Designing a minibinder against phosphoribosylglycinamide formyltransferase

The binder covers a surface of strands, loops and short helical stretches, where aromatic side chains lie among polar and charged groups. The target is an Acidobacteriota bacterium protein annotated as phosphoribosylglycinamide formyltransferase, possibly a single domain of it. All structures and outcomes here come from computer prediction, with nothing measured at the bench.

Target: MSKLQKSEEREERVLAKLREICLALPGAREVRTWGHPTFQAGKKSFAVLEQYNGHLCICFKATLALQQLLIEDPRFFKSPYIGHQGWVSLIADRRPNWKEVQRLVRESHSLVSLFKPRSRMA

Starting binder: SLVEKALKDADDEDVDEIILMVRQIFLQLQKKGNDHEEIYKLIEKLFKLGIEAFKAEKEGDEEKIKKLDKEITKEFKKLLRAVQEDEQ

Here is the predicted structure of the unmutated complex.
Amino acid sequence: MSKLQKSEEREERVLAKLREICLALPGAREVRTWGHPTFQAGKKSFAVLEQYNGHLCICFKATLALQQLLIEDPRFFKSPYIGHQGWVSLIADRRPNWKEVQRLVRESHSLVSLFKPRSRMA
Amino acid sequence: SLVEKALKDADDEDVDEIILMVRQIFLQLQKKGNDHEEIYKLIEKLFKLGIEAFKAEKEGDEEKIKKLDKEITKEFKKLLRAVQEDEQ
């Protein structure tokens, strides 16, 4: 099996588990934005599956305090370009701890469900 | 299309969601090996504006937030049009 085929199979398995976790949450739906599986509650994204620097990553939003704690573990890093918002990337090249993912994704969903979209004047 | 929907919705989209979409566009273009200097300049500007908007939000500077929101939306529309033209 080629490295590309192994990578695609791994991504499919991770996505299936991530769907199970995310779509069980209130009001959650899956969209594919610019080729990235993305999970939203209303208009706010709370989880994304992507490839970054050759790694399969599960991205989710955290408080800045939780983000700082999580990134002490090398499996996690601040999501580039959006990390200042509290986004965290978890490397999922190997089987993730799915109970851990579930807790983190539930917290992300809760965080974005508490925020109202910023009102803009037309 | 994805671009047409994003253009339609841009004026009502949350700034943080716009920056997430800009990031996704950037990663998609790098995956395809796209080498358009104009598009990458727009992306870089949008990331910088996103950081400034986050700082203004933390400071509670309502006038700066409003100004940055308008600028981000304007630049995002430029990016979307540039991406659409590149797909021809």

The binder has 88 residues and four helices. Helix 2 runs across the target's Trp34, Thr38, Ser45, Glu50 and Tyr81, while helix 3 reaches its His84 and Arg118. Each variant is built on the current lead, initially the starting binder, and compared with it. Mutated residues always belong to the binder, and their contact partners to the target.

1. Helix 2 receives glutamine in place of Asp16, which rests against Gln85, and threonine in place of Gln24, which hydrogen-bonds to Thr33 and Thr38. The variant ranks worse. Gln16 adds a hydrogen bond to Gln85, but Thr24 only packs against Thr33, Trp34 and His36, probably too short to keep the old bonds.

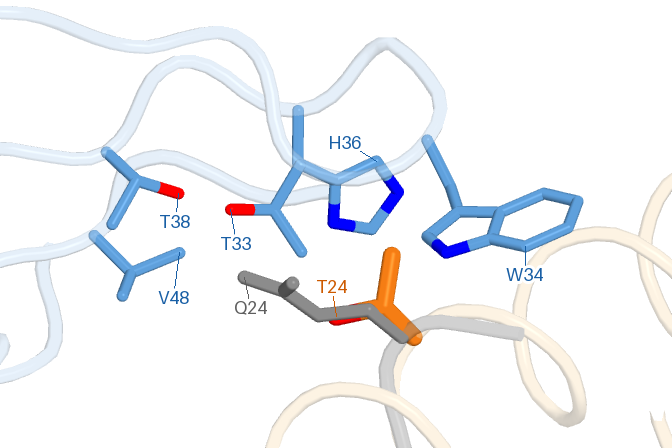
Threonine in place of Gln24 near Thr33, Trp34, His36 and Thr38, with the old side chain gray, the new one orange and target residues blue. These views use one predicted model apiece and draw its polar contacts as dashes; the text follows the consensus of the predictions, so the two can differ.

2. This variant has asparagine in place of Leu2, isoleucine in place of Phe26 and arginine in place of Phe54. The originals contact Trp34, Tyr81 and the His84–Gln85 pair, respectively. The modelled interface deteriorates sharply. Those contacts persist, but Arg54 brings positive charge close to Lys61, so repulsion may contribute.

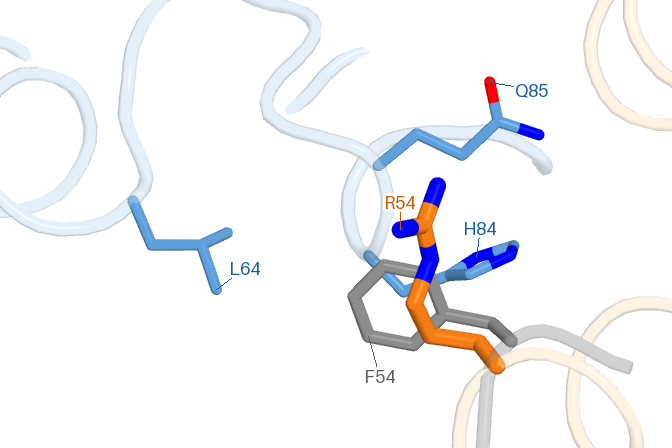
Arginine in place of Phe54 near Leu64, His84 and Gln85.

3. Leucine goes in place of Asp11, which grazes Arg120, and in place of Phe26, beside Tyr81. Glutamine in place of Glu17 alters a residue that lies against Lys44 and bonds to both side chain and backbone of Ser45. The result ranks far worse. Gln17 loses the side-chain bond and Leu26 offers Tyr81 no ring; either could matter.

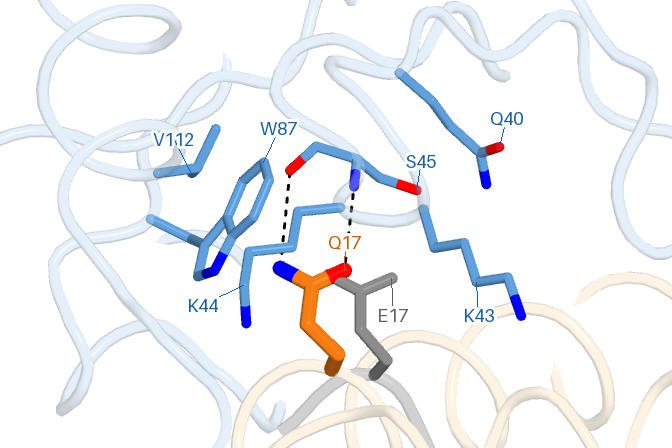
Glutamine in place of Glu17 near Lys43, Lys44 and Ser45.

4. Glutamate is put in place of both Asp11, at the edge of Arg120, and Leu20, which lightly touches Ser45, Ile82 and Trp87. A large deterioration of the modelled interface follows, although Glu11 bonds to Arg120 through its backbone and Glu20 to Trp87. Burying a charge against Ile82 and Trp87 may cost more than these bonds return.

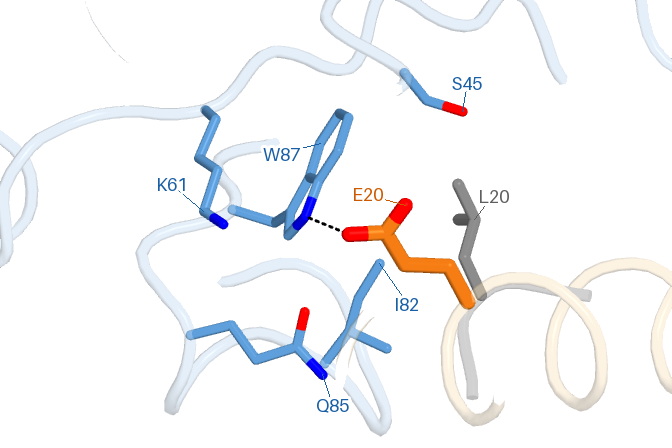
Glutamate in place of Leu20 near Ser45, Ile82 and Trp87.

5. The mutations are asparagine in place of Glu17, the partner of Ser45; leucine in place of Phe54, on His84 and Gln85; and aspartate in place of Glu57, which forms a salt bridge with Arg118. The ranking is about the same, and the current lead stays. Asn17 bonds to Ser45 and the Lys43 backbone, and Leu54 keeps the packing. Asp57 loses the bridge, which seems dispensable or offset by new bonds elsewhere.

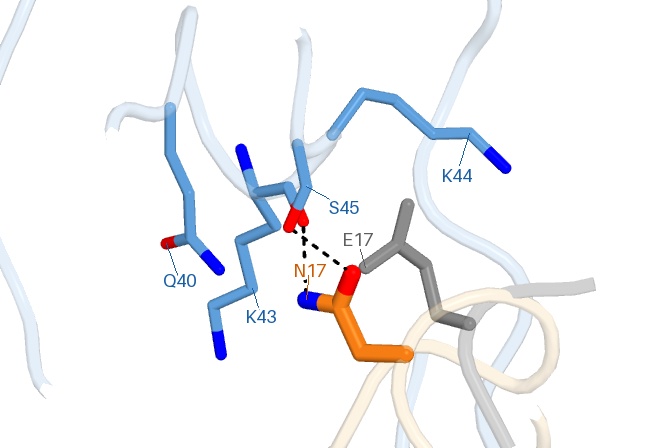
Asparagine in place of Glu17 near Lys43, Lys44 and Ser45.

6. Glutamate in place of Asp11 and threonine in place of Ile51 alter faint contacts with Arg120 and His84, while phenylalanine in place of Leu80 enlarges a helix 4 residue lying on Trp34. This ranks much worse. Phe80 still meets Trp34 and the binder's Val83 joins it, but its Leu2 loses touch. Crowding is possible, though the contacts give no clear explanation.

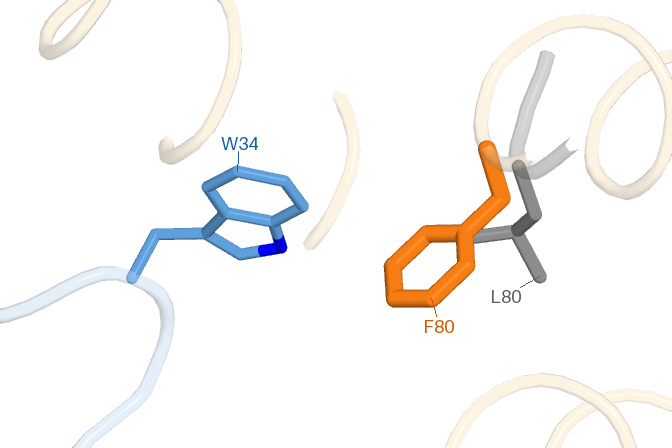
Phenylalanine in place of Leu80 beside Trp34.

7. Helix 2 takes aspartate in place of Leu20, near Trp87; valine in place of Phe26, on Tyr81; and isoleucine in place of Arg23. That arginine pairs with Glu50, bonds to the Pro80 backbone and lies against Tyr81 and Ile82. The modelled interface deteriorates greatly, leaving no reliable placement for the binder. Isoleucine cannot supply arginine's polar interactions, one plausible cause among three.

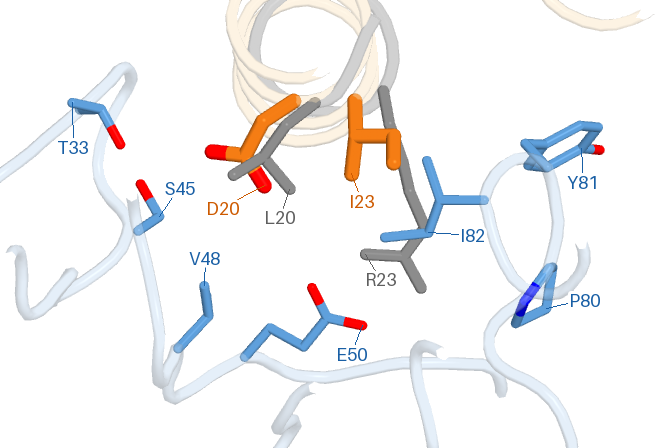
Isoleucine in place of Arg23 and aspartate in place of Leu20 near Ser45, Glu50, Tyr81 and Ile82, with the variant laid onto the earlier pose.

8. Leucine in place of Asp16, next to Gln85, comes with methionine in place of Phe47, on Tyr81. The pair ranks far worse, and the binder's position becomes too uncertain to read contacts. Removing a negative charge near the target's Lys61, or a ring from beside Tyr81, could be responsible.

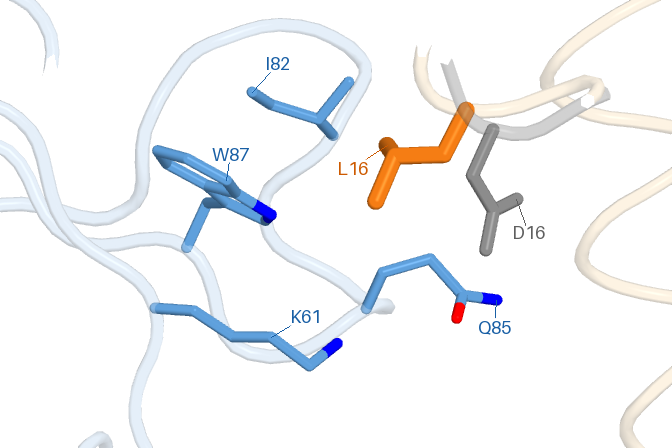
Leucine in place of Asp16 near Lys61, Ile82, Gln85 and Trp87.

9. Here the binder has histidine in place of Phe26, on Tyr81; asparagine in place of Leu27, on Tyr52; and valine in place of Thr73, which hydrogen-bonds to Arg120. The modelled interface improves, and this becomes the current lead. His26 keeps a ring against Tyr81, and Val73 packs against Arg120. Asn27 retains Tyr52 while bonding to His36 and the Gln51 backbone. Satisfying those polar groups is a likely benefit, though no mutation is tested alone.

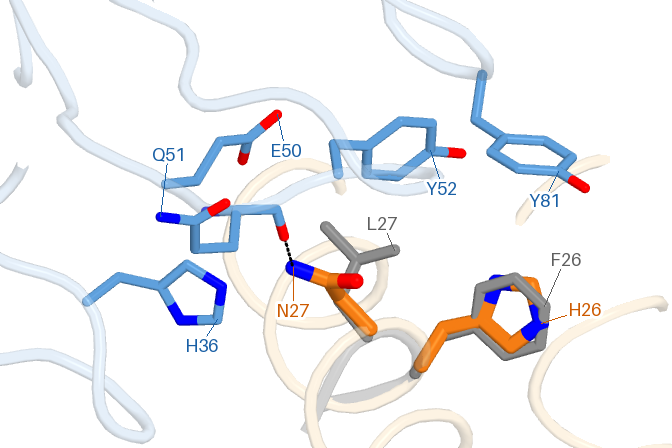
Asparagine in place of Leu27 and histidine in place of Phe26 near His36, Gln51, Tyr52 and Tyr81.

10. Leucine in place of Asp16, beside Gln85, is now paired with glutamine in place of Lys70, which just brushes Met121. The variant ranks far worse, with no dependable binding geometry. Leu16 is shared with variant 8, strengthening the inference that this polar site suits aspartate.

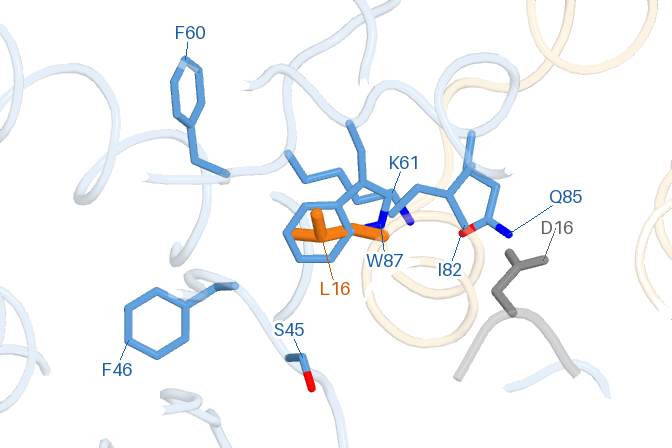
Leucine in place of Asp16 near Ser45, Lys61, Gln85 and Trp87, with the variant laid onto the earlier pose.

11. Helix 3 gets leucine in place of Ala53, which skims Arg118, and proline in place of Glu57, its salt-bridge partner. The modelled interface is essentially unchanged, so neither is kept. Both positions lose contact, as do the binder's Ile65 and Asp69 with Arg118. That arginine appears to contribute little.

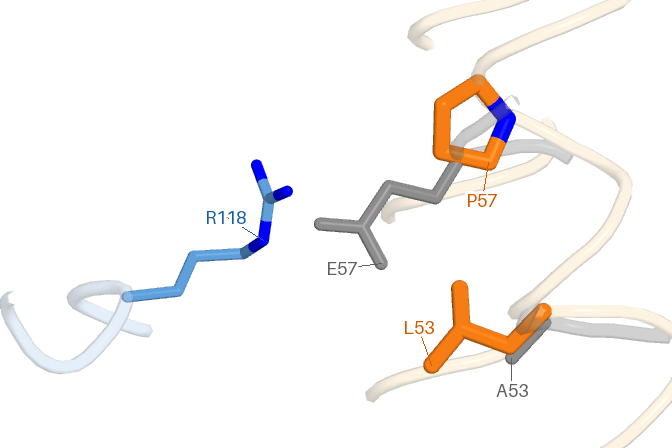
Proline in place of Glu57 and leucine in place of Ala53 near Arg118.

12. This variant carries alanine in place of Asp12, marginally touching Arg120; lysine in place of Glu17, at Lys44 and Ser45; and valine in place of Leu20, now resting on Trp87. It ranks much worse. The binder shifts, with Lys17 and Val20 both moving onto Thr33. Reversing the charge beside Lys44 may help dislodge helix 2.

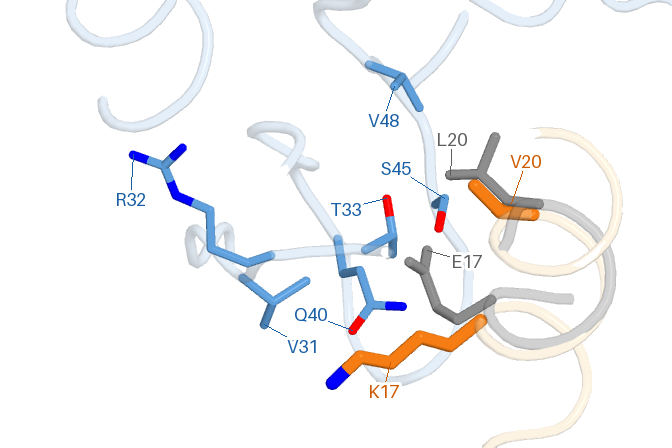
Lysine in place of Glu17 and valine in place of Leu20 near Val31, Thr33 and Ser45, with the old binder laid onto the new pose.

13. The first loop takes isoleucine in place of Glu13, whose backbone bonds to Arg120, and alanine in place of Asp14, loosely near Lys44. Tyrosine in place of Arg23 changes the partner of Glu50 and Pro80. The modelled interface deteriorates. The loop contacts largely survive, but Tyr23 trades the salt bridge for a neutral hydrogen bond and loses the Pro80 backbone bond, the likeliest costs.

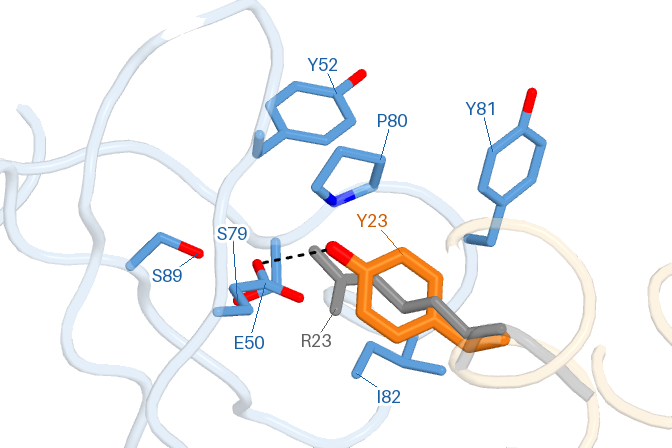
Tyrosine in place of Arg23 near Glu50, Pro80, Tyr81 and Ile82.

14. Glutamate in place of Leu2, against Trp34, accompanies alanine in place of Ile43, a helix 3 residue with no lasting target contact. The variant ranks better and takes over as the current lead. Glu2 packs against Thr33 and Trp34 and bonds to the Trp34 backbone, so a long side chain with a polar tip seems to fit. Ala43 remains out of contact but could act through the binder's fold.

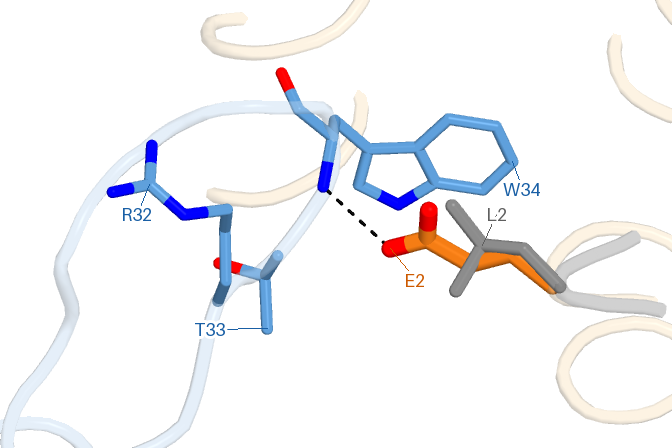
Glutamate in place of Leu2 near Arg32, Thr33 and Trp34.

15. The binder receives phenylalanine in place of Asp14, now bridging to Lys44; leucine in place of Gln24, bonded to Thr33 and Thr38; and alanine in place of His26, on Tyr81. The modelled interface deteriorates markedly. Phe14 and Leu24 still pack against the target but forfeit their polar interactions, and Ala26 no longer reaches Tyr81. Each loss may contribute.

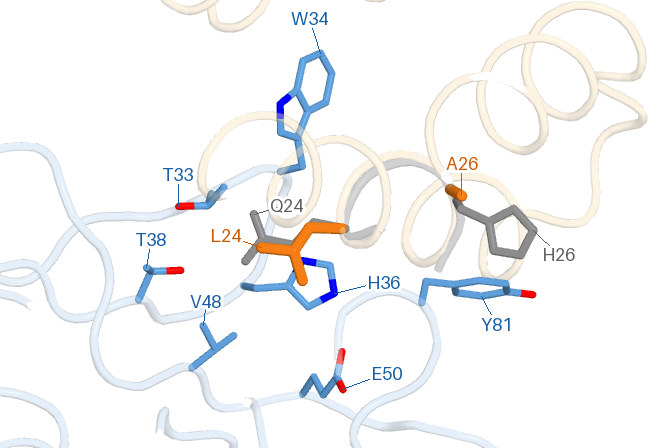
Leucine in place of Gln24 and alanine in place of His26 near Thr33, His36, Thr38 and Tyr81.

16. Tyrosine in place of Glu17, which bonds to Ser45, is combined with leucine in place of Ala53, at the fringe of Arg118. This ranks worse. Tyr17 leaves Ser45 for Thr33, and Leu53 makes no stable contact. Since Leu53 is tolerated in variant 11, the lost Ser45 bonds are the likelier cause.

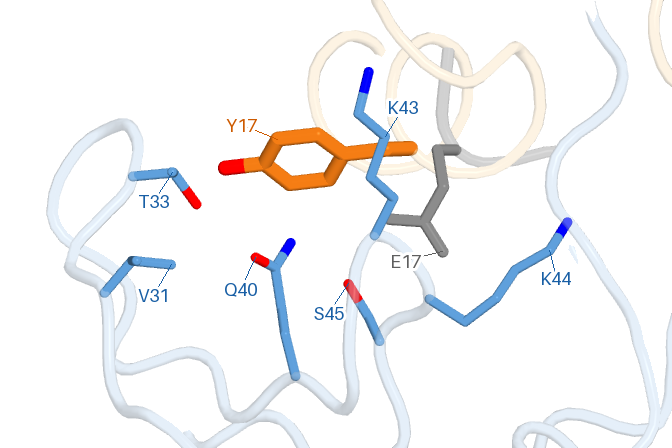
Tyrosine in place of Glu17 near Thr33, Lys44 and Ser45.

The best design is variant 14, carrying Glu2, His26, Asn27, Ala43 and Val73. It ranks far better than the starting binder, and its interface is predicted with confidence.

Final binder: SEVEKALKDADDEDVDEIILMVRQIHNQLQKKGNDHEEIYKLAEKLFKLGIEAFKAEKEGDEEKIKKLDKEIVKEFKKLLRAVQEDEQ

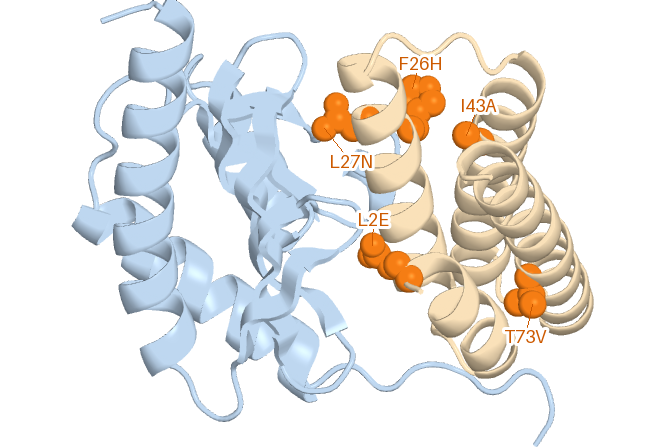
The final complex, with the target pale blue, the binder pale orange and side chains that differ from the start as orange spheres.

The predictions favor a helix 2 whose polar side chains match specific target groups, although every inference rests on combined mutations. The binder's Arg23 serves Glu50 and the Pro80 backbone, Gln24 reaches Thr33 and Thr38, and Asn27 bonds to His36 and the Gln51 backbone. Position 17 appears to need hydrogen bonds to Ser45, from glutamate or possibly asparagine, and position 16 favors aspartate.

Around this center, the models favor rings at binder positions 26 and 47 against Tyr81, leucine at 20 against Trp87, and a nonpolar residue at 54 against His84. The target's Trp34 is surrounded by the binder's Val3, Met21, Ile25 and Leu80, with Glu2 bonding to its backbone. Contacts with Arg118 seem optional.

The predictions argue against leucine at 16, acids at 20, positive charge at 17 or 54, non-aromatic residues at 26, and replacements at 23 or 24 that give up their polar bonds.